Mutating a helical minibinder against a DUF4406 domain-containing protein

The surface covered by the binder lay on a DUF4406 domain-containing protein from Mycobacteriaceae. It consisted mainly of a helix and an adjoining loop, which presented aromatic and aliphatic side chains bordered by charged ones. All structures and outcomes were computed rather than measured, with each effect inferred by comparing how a prediction model rated the interfaces.

Target sequence: MAYVSTPITTGKLYYDWLQASGYKPDNSSDFQRDHAREVIEINKASARALVTMARKRLDKVVVDPTPLDVPDWTQADFHAFWTRLITDYVGTVVFNAGWEYSTGCCFEFAAALDAGAAVLDEKLSPLQPKVGLMLTRRAINRLRKQGHMVNGLLTAREAIEQAVATAASSQEHEV

Starting sequence of the 75-residue binder: SEEEKAIKELEKLFNKKLAKVLKGKSKKKKEKILAKFQKIGKKMIKDLSSEDFEEKIRSYKIFIRVLADMYLEKQ

Folding the sequences together gives this model.
């Protein structure tokens, strides 16, 4: 089975939109409406397109995260659910463009490496562990320069660093 | 129909896993867990009317297993 890890509420599009619009995140109905239209709906459409392509090209069942909407769940509940799916049930994880800007996707990347899953990019090509780590570091540096808090991404990066070190050791013995 | 059989099979798995999750819980906890599972089950059934029915059935069987495992390990 495969799973698509994809930004929904954040990701690269979110931060690009904040920079272009001048918005400061808040709980106003104007912000929530514009966030849904300019980020969430676009990210969901991108995710569905990637799921469609993956279902067509992979000889696997592909889990689409976008239909699962549980109003009573916290972010921690969703994180626990997807992490367990990756750890115990899927053998392949596909990461959509801009995933490295999403704390949830970065934790899922570390979990996929720790589980020994095949990790693919948005073109369904192998995403090497060191490349994923580089992308995460670059995203953190960019967001810091833009004045964003990156505490969640920093914690996820530490998990990715450990997972990459393990994967690199395995590759050195592959002959 | 084969679709009705697949939905009944999914519901049977859902109810089996839900019964395991509820075992040994207080009445108050059972009511909260049951309400959450019923909301999830209704959304799954509604989504099955769209395209990719067979892929969705297989995916939702895994969702049910993951969901149950998550609740059982919290104990």
């Amino acid at each position: 089975m495969a799973y698509v890890s994809t930004p929904i509420t954040t990701g690269k599009l979110y931060y690009d939109w904040l920079q272009a619009s001048g918005y400061k995140p808040d709980n106003s109905s104007d912000f929530q409406r514009d966030h849904a239209r300019e980020v969430i709906e676009i990210n969901k459409a991108s995710a569905r397109a990637l799921v469609t392509m993956a279902r067509k090209r992979l000889d696997k069942v592909v889990v689409d995260p976008t239909p699962l909407d549980v109003p009573d769940w916290t972010q921690a509940d969703f994180h626990a659910f997807w992490t367990r799916l990756i750890t115990d049930y899927v053998g392949t994880v596909v990461f959509n463009a801009g995933w490295e800007y999403s704390t949830g996707c970065c934790f899922e990347f570390a979990a996929a490496l720790d589980a020994g899953a095949a990790v693919l990019d948005e073109k369904l090509s192998p995403l090497q562990p060191k490349v994923g780590l580089m992308l995460t570091r670059r995203a953190i540096n960019r967001l810091r320069k833009q004045g964003h808090m990156v505490n969640g991404l920093l914690t996820a990066r530490e998990a990715i660093e450990q997972a990459v070190a393990t994967a690199a050791s395995s590759q050195e013995h592959e002959v | 129909s084969e679709e009705e059989k697949a939905i009944k099979e999914l519901e049977k798995l859902f109810n089996k896993k839900l019964a395991k999750v509820l075992k040994g819980k207080s009445k108050k906890k059972k009511e909260k867990i049951l309400a959450k599972f019923q909301k999830i089950g209704k959304k799954m059934i509604k989504d099955l009317s769209s395209e990719d029915f067979e892929e969705k059935i297989r995916s939702y069987k895994i969702f049910i297993r993951v969901l149950a495992d998550m609740y059982l390990e919290k104990q």

At the start, binder helix 3 lay across the target's Trp73, Phe81, Trp82, Leu85 and Tyr89, while helix 2 met the target loop from Asp69 to Asp72. Salt bridges reached the target's Arg55, Asp77 and Arg84. Each design was made from the best sequence so far, called the parent sequence.

Design 1 combined Ser59Gly and Tyr60Trp in helix 3. Ser59 had grazed the target's Val61, Val62 and Val63, and Tyr60 had just reached target Pro67. The pair was predicted to be harmful and was dropped. The model could not place the binder reliably. Glycine may have loosened the helix, or tryptophan may have been too bulky, but the two effects were not separated.

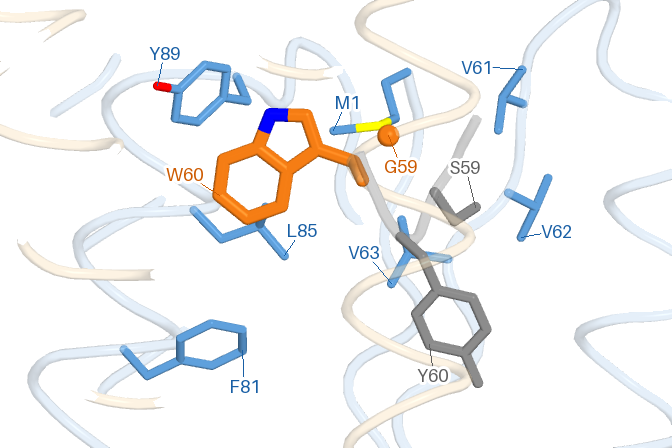
Ser59Gly and Tyr60Trp, with old side chains in gray, new ones in orange, and target Met1, Val61, Val62, Val63, Phe81, Leu85 and Tyr89 in blue. In every panel, a dashed line is a polar contact in that particular model; some don't hold up in repeat predictions, and the text doesn't count them.

Design 2 paired Lys39His in helix 2 with Tyr60Phe in helix 3. Lys39 had formed a salt bridge with target Asp72, and Tyr60 had brushed target Pro67. The result was a large predicted gain, and this became the parent sequence. His39 hydrogen-bonded to the backbone of target Asp69, while Phe60 made no lasting contact. The binder shifted, bringing its Asp47, Glu55 and Phe63 against target Pro67, Val61 and Leu85, respectively. Its Glu55 left target Arg55, and its Lys43 gave up a hydrogen bond to target Asp69. The new seating may explain the gain, though neither mutation could be credited alone.

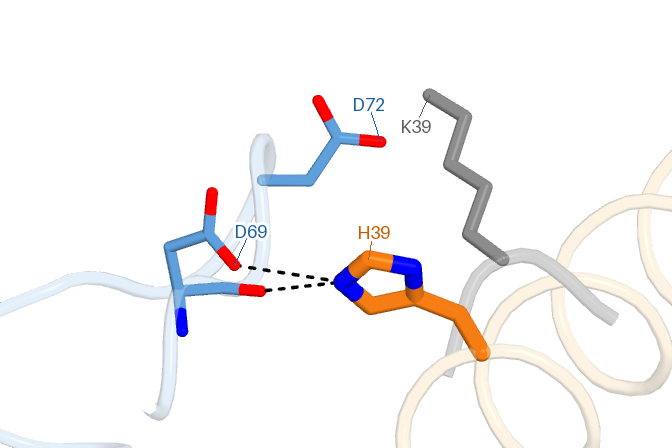
Lys39His with target Asp69 and Asp72.

Design 3 made Ile62Val and Val66Leu in helix 3. Ile62 had rested on target Met1 and Tyr89, and Val66 had sat among target Phe81, Arg84, Leu85 and Tyr89. This was expected to be a much weaker binder and was set aside. No dependable bound arrangement emerged. Shortening one side chain might have left a gap, while lengthening the other might have caused crowding.

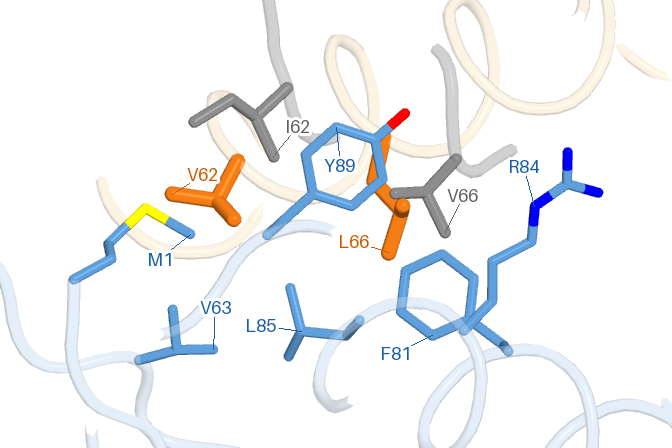
Ile62Val and Val66Leu with target Met1, Val63, Phe81, Arg84, Leu85 and Tyr89.

Design 4 carried Val66Leu alone, changing the valine enclosed by target Phe81, Arg84, Leu85 and Tyr89. By the model it was far less likely to bind, so the parent sequence stood. The binder's placement was again uncertain. Leucine is hydrophobic and favors helices, so its size or shape was the probable difficulty. This mutation was enough to account for the loss in design 3, leaving the effect of Ile62Val unknown.

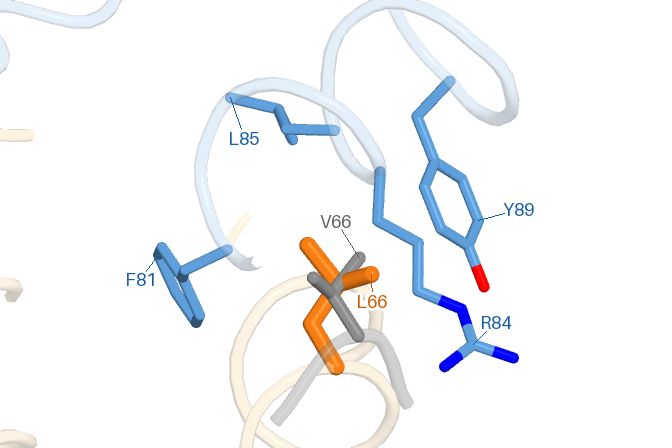
Val66Leu with target Phe81, Arg84, Leu85 and Tyr89.

Design 5 introduced Leu48Pro late in helix 2, where leucine had leaned on target Pro67. A large predicted loss followed, and the mutation was discarded. Pro48 had no consistent partner. Some contacts formed elsewhere, but binder Ile40, Phe63 and Leu67 parted from target Trp73, Leu85 and Phe81, respectively. Proline lacks the backbone hydrogen that a helix uses for bonding, so it may have distorted the helix as well as removing the leucine's contact.

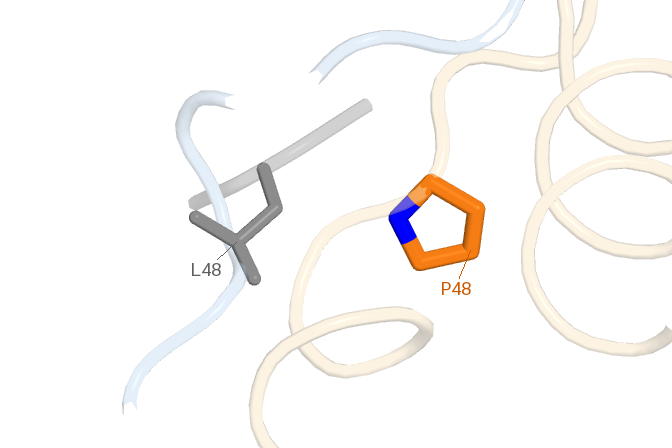
Leu48Pro, with the old binder laid onto the new pose and no target residue near enough to draw.

Design 6 joined Glu3Arg in helix 1 to Leu48Met. Glu3 had made no regular contact with the target, whereas Leu48 had touched target Pro67. It was a poorer predicted binder and was not kept. Neither new residue engaged the target steadily. Binder Glu55 regained its salt bridge to target Arg55, but Phe63 and Leu67 lost the same contacts as in design 5. That resemblance suggested that Leu48 helped seat the binder, although Glu3Arg could have contributed.

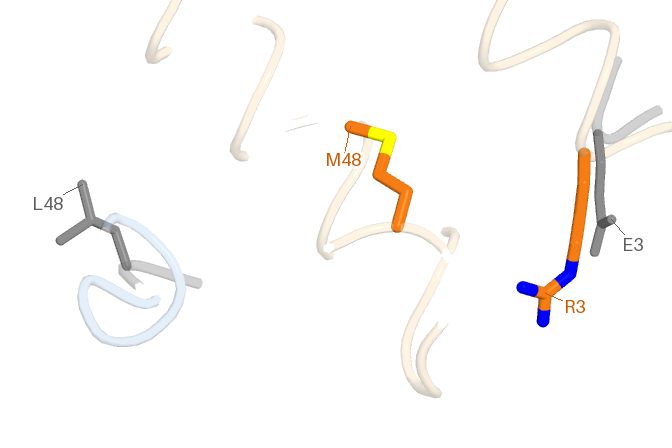
Leu48Met and Glu3Arg, with the old binder laid onto the new pose and no target residue near enough to draw.

Design 7 changed neighbors in helix 3 with Arg65Ile and Val66Ala. Arg65 had only skimmed target Tyr89, while Val66 had filled the space beside target Phe81, Arg84, Leu85 and Tyr89. The mutations were predicted to be very harmful and were dropped. The model found no convincing complex. Alanine may have underfilled the site that leucine seemed to crowd, but Arg65Ile could also have been responsible.

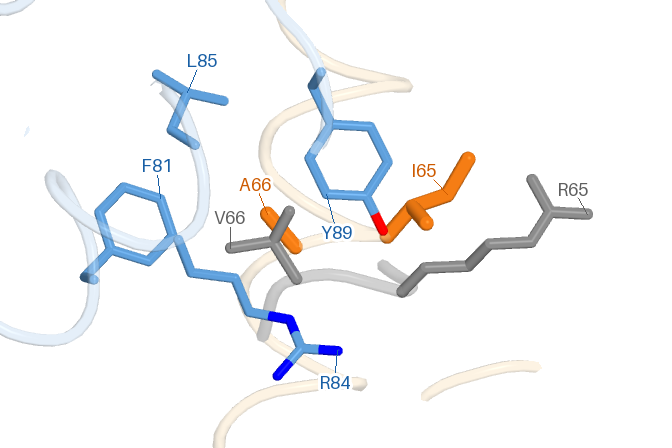
Arg65Ile and Val66Ala with target Phe81, Arg84, Leu85 and Tyr89.

Design 8 made Met70Arg in helix 3, where methionine had lain against target Trp73, Asp77 and Phe81. The model rated binding far less likely, and methionine stayed. No trustworthy placement was obtained. Although arginine could in principle pair with target Asp77, the cost of burying a charge beside the aromatic rings probably outweighed any such benefit.

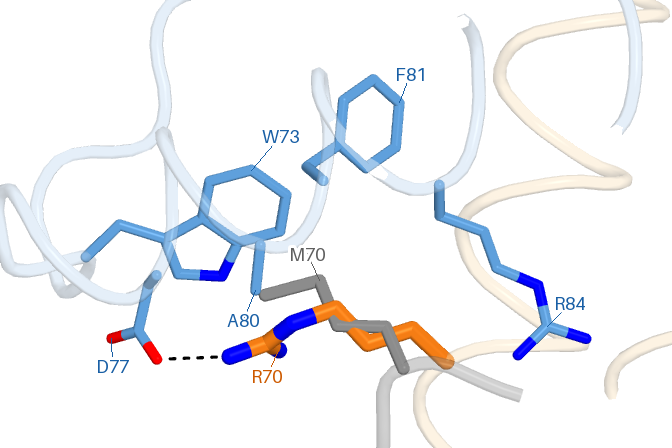
Met70Arg with target Trp73, Asp77, Ala80, Phe81 and Arg84.

Design 9 combined Val66Leu with Leu67Tyr in helix 3. Val66 had occupied its site on the target helix, and Leu67 had contacted target Trp73 and Phe81. The predicted loss was large, leaving the parent sequence unchanged. The binder had no well-defined position. Since Val66Leu did the same by itself, little could be learned about the tyrosine.

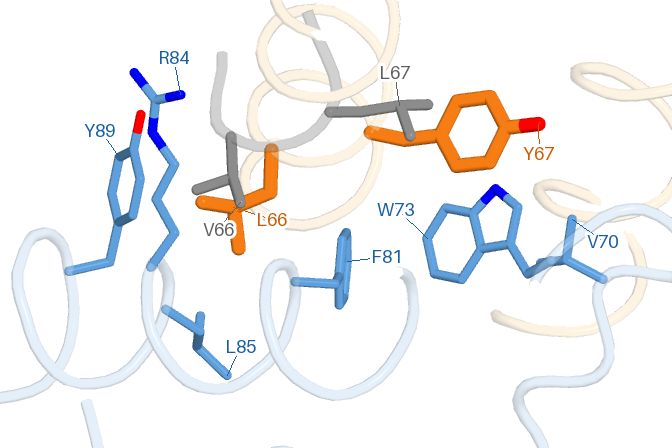
Val66Leu and Leu67Tyr with target Val70, Trp73, Phe81, Arg84, Leu85 and Tyr89.

Design 10 carried Ile62Thr, replacing the isoleucine that met target Met1 and Tyr89. It was expected to be a weaker binder and was not carried forward. Threonine kept both partners, and binder Asp52 and Glu55 formed salt bridges to target Arg55. However, binder Ile40 lost target Trp73, and Phe63 lost target Leu85. Threonine is branched like isoleucine but smaller and polar, which probably suited this hydrophobic spot less well.

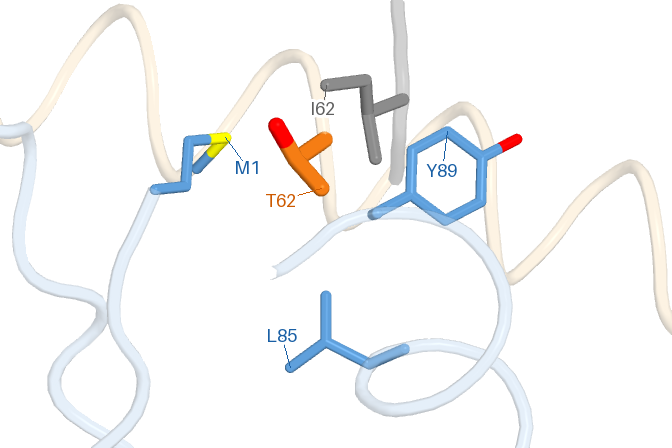
Ile62Thr with target Met1, Leu85 and Tyr89.

Design 11 made His39Glu and Ile62Gly. His39 had hydrogen-bonded to the backbone of target Asp69, and Ile62 had covered target Met1 and Tyr89. This much poorer predicted binder was discarded. The modelled complex was too uncertain to read contacts from. Glutamate put a negative charge near an acidic loop, and glycine removed a hydrophobic side chain, so either could have caused the loss.

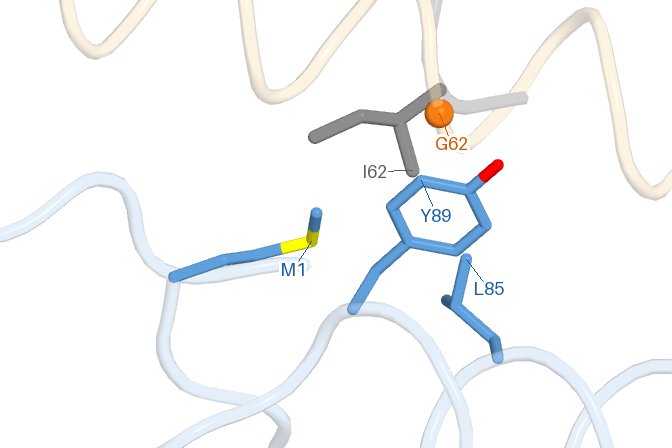
Ile62Gly with target Met1, Leu85 and Tyr89.

Design 12 paired Arg65Glu with Tyr71Phe in helix 3. Arg65 had made glancing contact with target Tyr89, and Tyr71 had hydrogen-bonded to target Trp73. Together they were predicted to be strongly harmful, and neither was kept. The model did not settle on a binding position. Removal of the tyrosine hydroxyl and the charge reversal were both plausible causes.

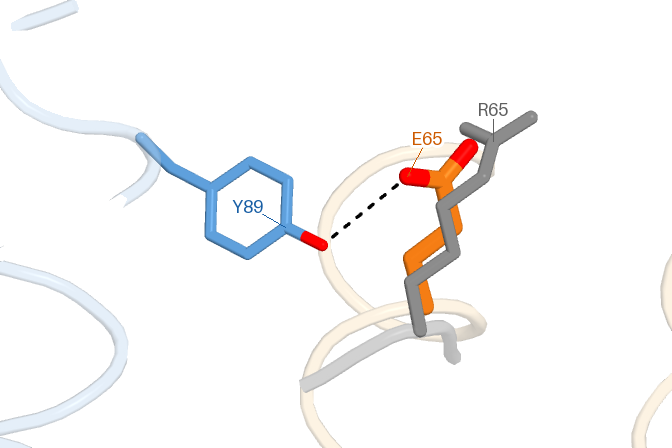
Arg65Glu with target Tyr89.

Design 13 introduced Met44Gln in helix 2, where methionine had pressed against target Phe81. It brought a large predicted loss, so the parent sequence remained. Gln44 only brushed target Pro67, and the binder shifted, losing contacts between its Asp47, Glu55 and Phe63 and target Pro67, Val61 and Leu85. Salt bridges to target Arg55 returned. A polar amide was probably a poor substitute for methionine beside the aromatic patch.

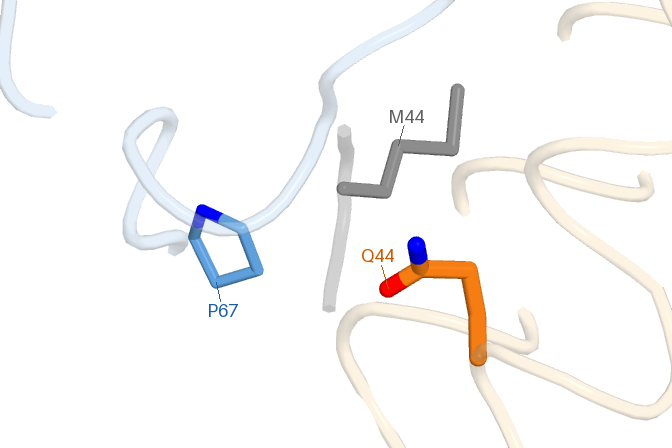
Met44Gln with target Pro67, the old binder laid onto the new pose.

Design 14 made Glu55Met early in helix 3, where glutamate had rested against target Val61. The mutation was predicted to be helpful and entered the parent sequence. Met55 kept that contact, and binder Glu51 also reached target Val61. Binder Asp47 gained a salt bridge to target Arg55 but came close to the like charge of target Asp64. A nonpolar side chain was probably a better partner for the valine.

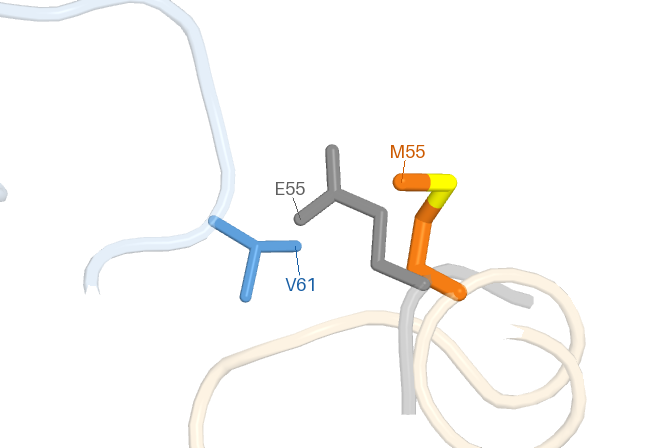
Glu55Met with target Val61.

Design 15 made Asp47Met in helix 2. Aspartate had formed salt bridges with target Arg48 and Arg55 and a backbone hydrogen bond to that Arg55, while lying near target Asp64. The design was expected to be a stronger binder and became the parent sequence. Met47 retained the backbone bond, added a backbone-to-backbone hydrogen bond with target Asp64, and nestled against target Pro67, Leu68 and Trp82. Binder Met44 gave up the latter two partners. Hydrophobic packing and relief of charge repulsion apparently outweighed the lost salt bridges.

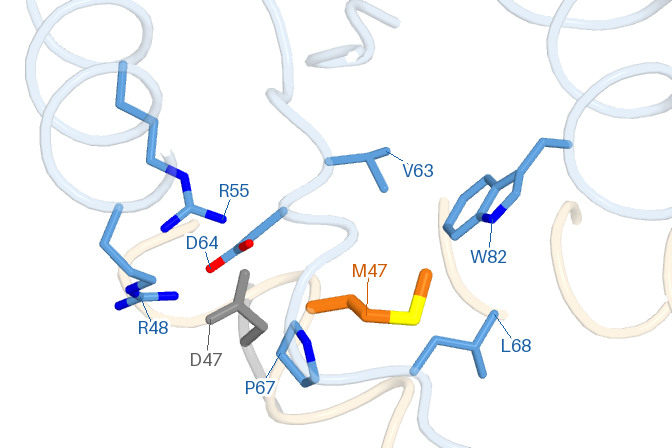
Asp47Met with target Arg48, Arg55, Val63, Asp64, Pro67, Leu68 and Trp82.

Design 16 combined Phe63Gln and Val66Leu in helix 3. Phe63 had contacted target Met1, Val63 and Leu85, and Val66 still sat among target Phe81, Arg84, Leu85 and Tyr89. By the model it was much less likely to bind, and it was dropped. No reliable complex was predicted. Losing the aromatic ring may have hurt, but Val66Leu had been damaging alone, so the share due to Phe63Gln was unknown.

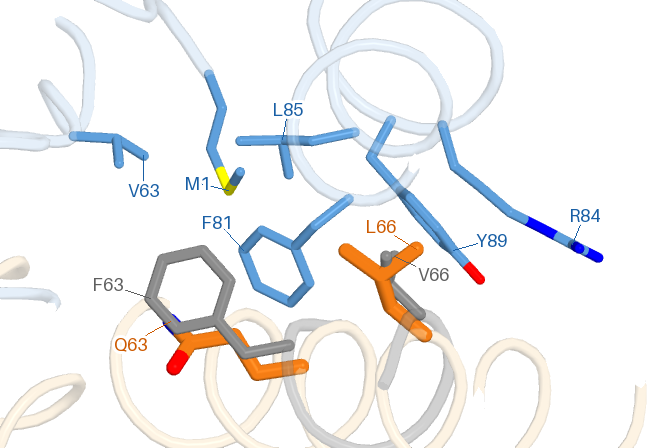
Phe63Gln and Val66Leu with target Met1, Val63, Phe81, Arg84, Leu85 and Tyr89.

The best overall was design 15, a far better predicted binder than the start, with a confidently modelled interface. It carried Lys39His, Asp47Met, Glu55Met and Tyr60Phe.

Final sequence: SEEEKAIKELEKLFNKKLAKVLKGKSKKKKEKILAKFQHIGKKMIKMLSSEDFEMKIRSFKIFIRVLADMYLEKQ

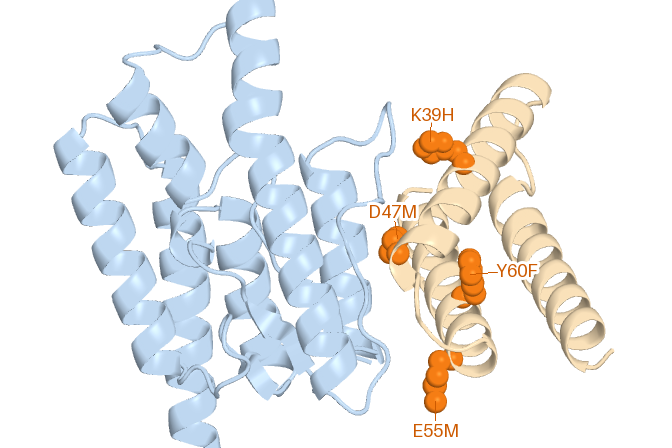
The whole final complex, with the target in pale blue, the binder in pale orange and side chains that differ from the start as orange spheres.

The predictions favored a hydrophobic face on binder helix 3, with Ile62, Phe63, Val66, Leu67 and Met70 covering target Met1, Trp73, Phe81, Leu85 and Tyr89. Single mutations supported isoleucine at 62, a compact valine at 66 and methionine at 70, along with Met44 and Leu48 in helix 2. Methionine was preferred to an acidic residue at 47, facing target Pro67, Leu68 and Trp82, and at 55, facing target Val61. His39, bonded to the target loop's backbone, was favored together with Phe60. At the border, binder Lys36, Glu73 and Lys74 paired with target Asp72, Arg84 and Asp77, and binder Tyr71 hydrogen-bonded to target Trp73, though none of these was tested alone.

The predictions argued against leucine at 66, proline at 48, and polar or charged replacements at 44, 62 and 70. They also gave no support for trading hydrophobic contact for salt bridges to target Arg55, which appeared in several poorer predicted binders.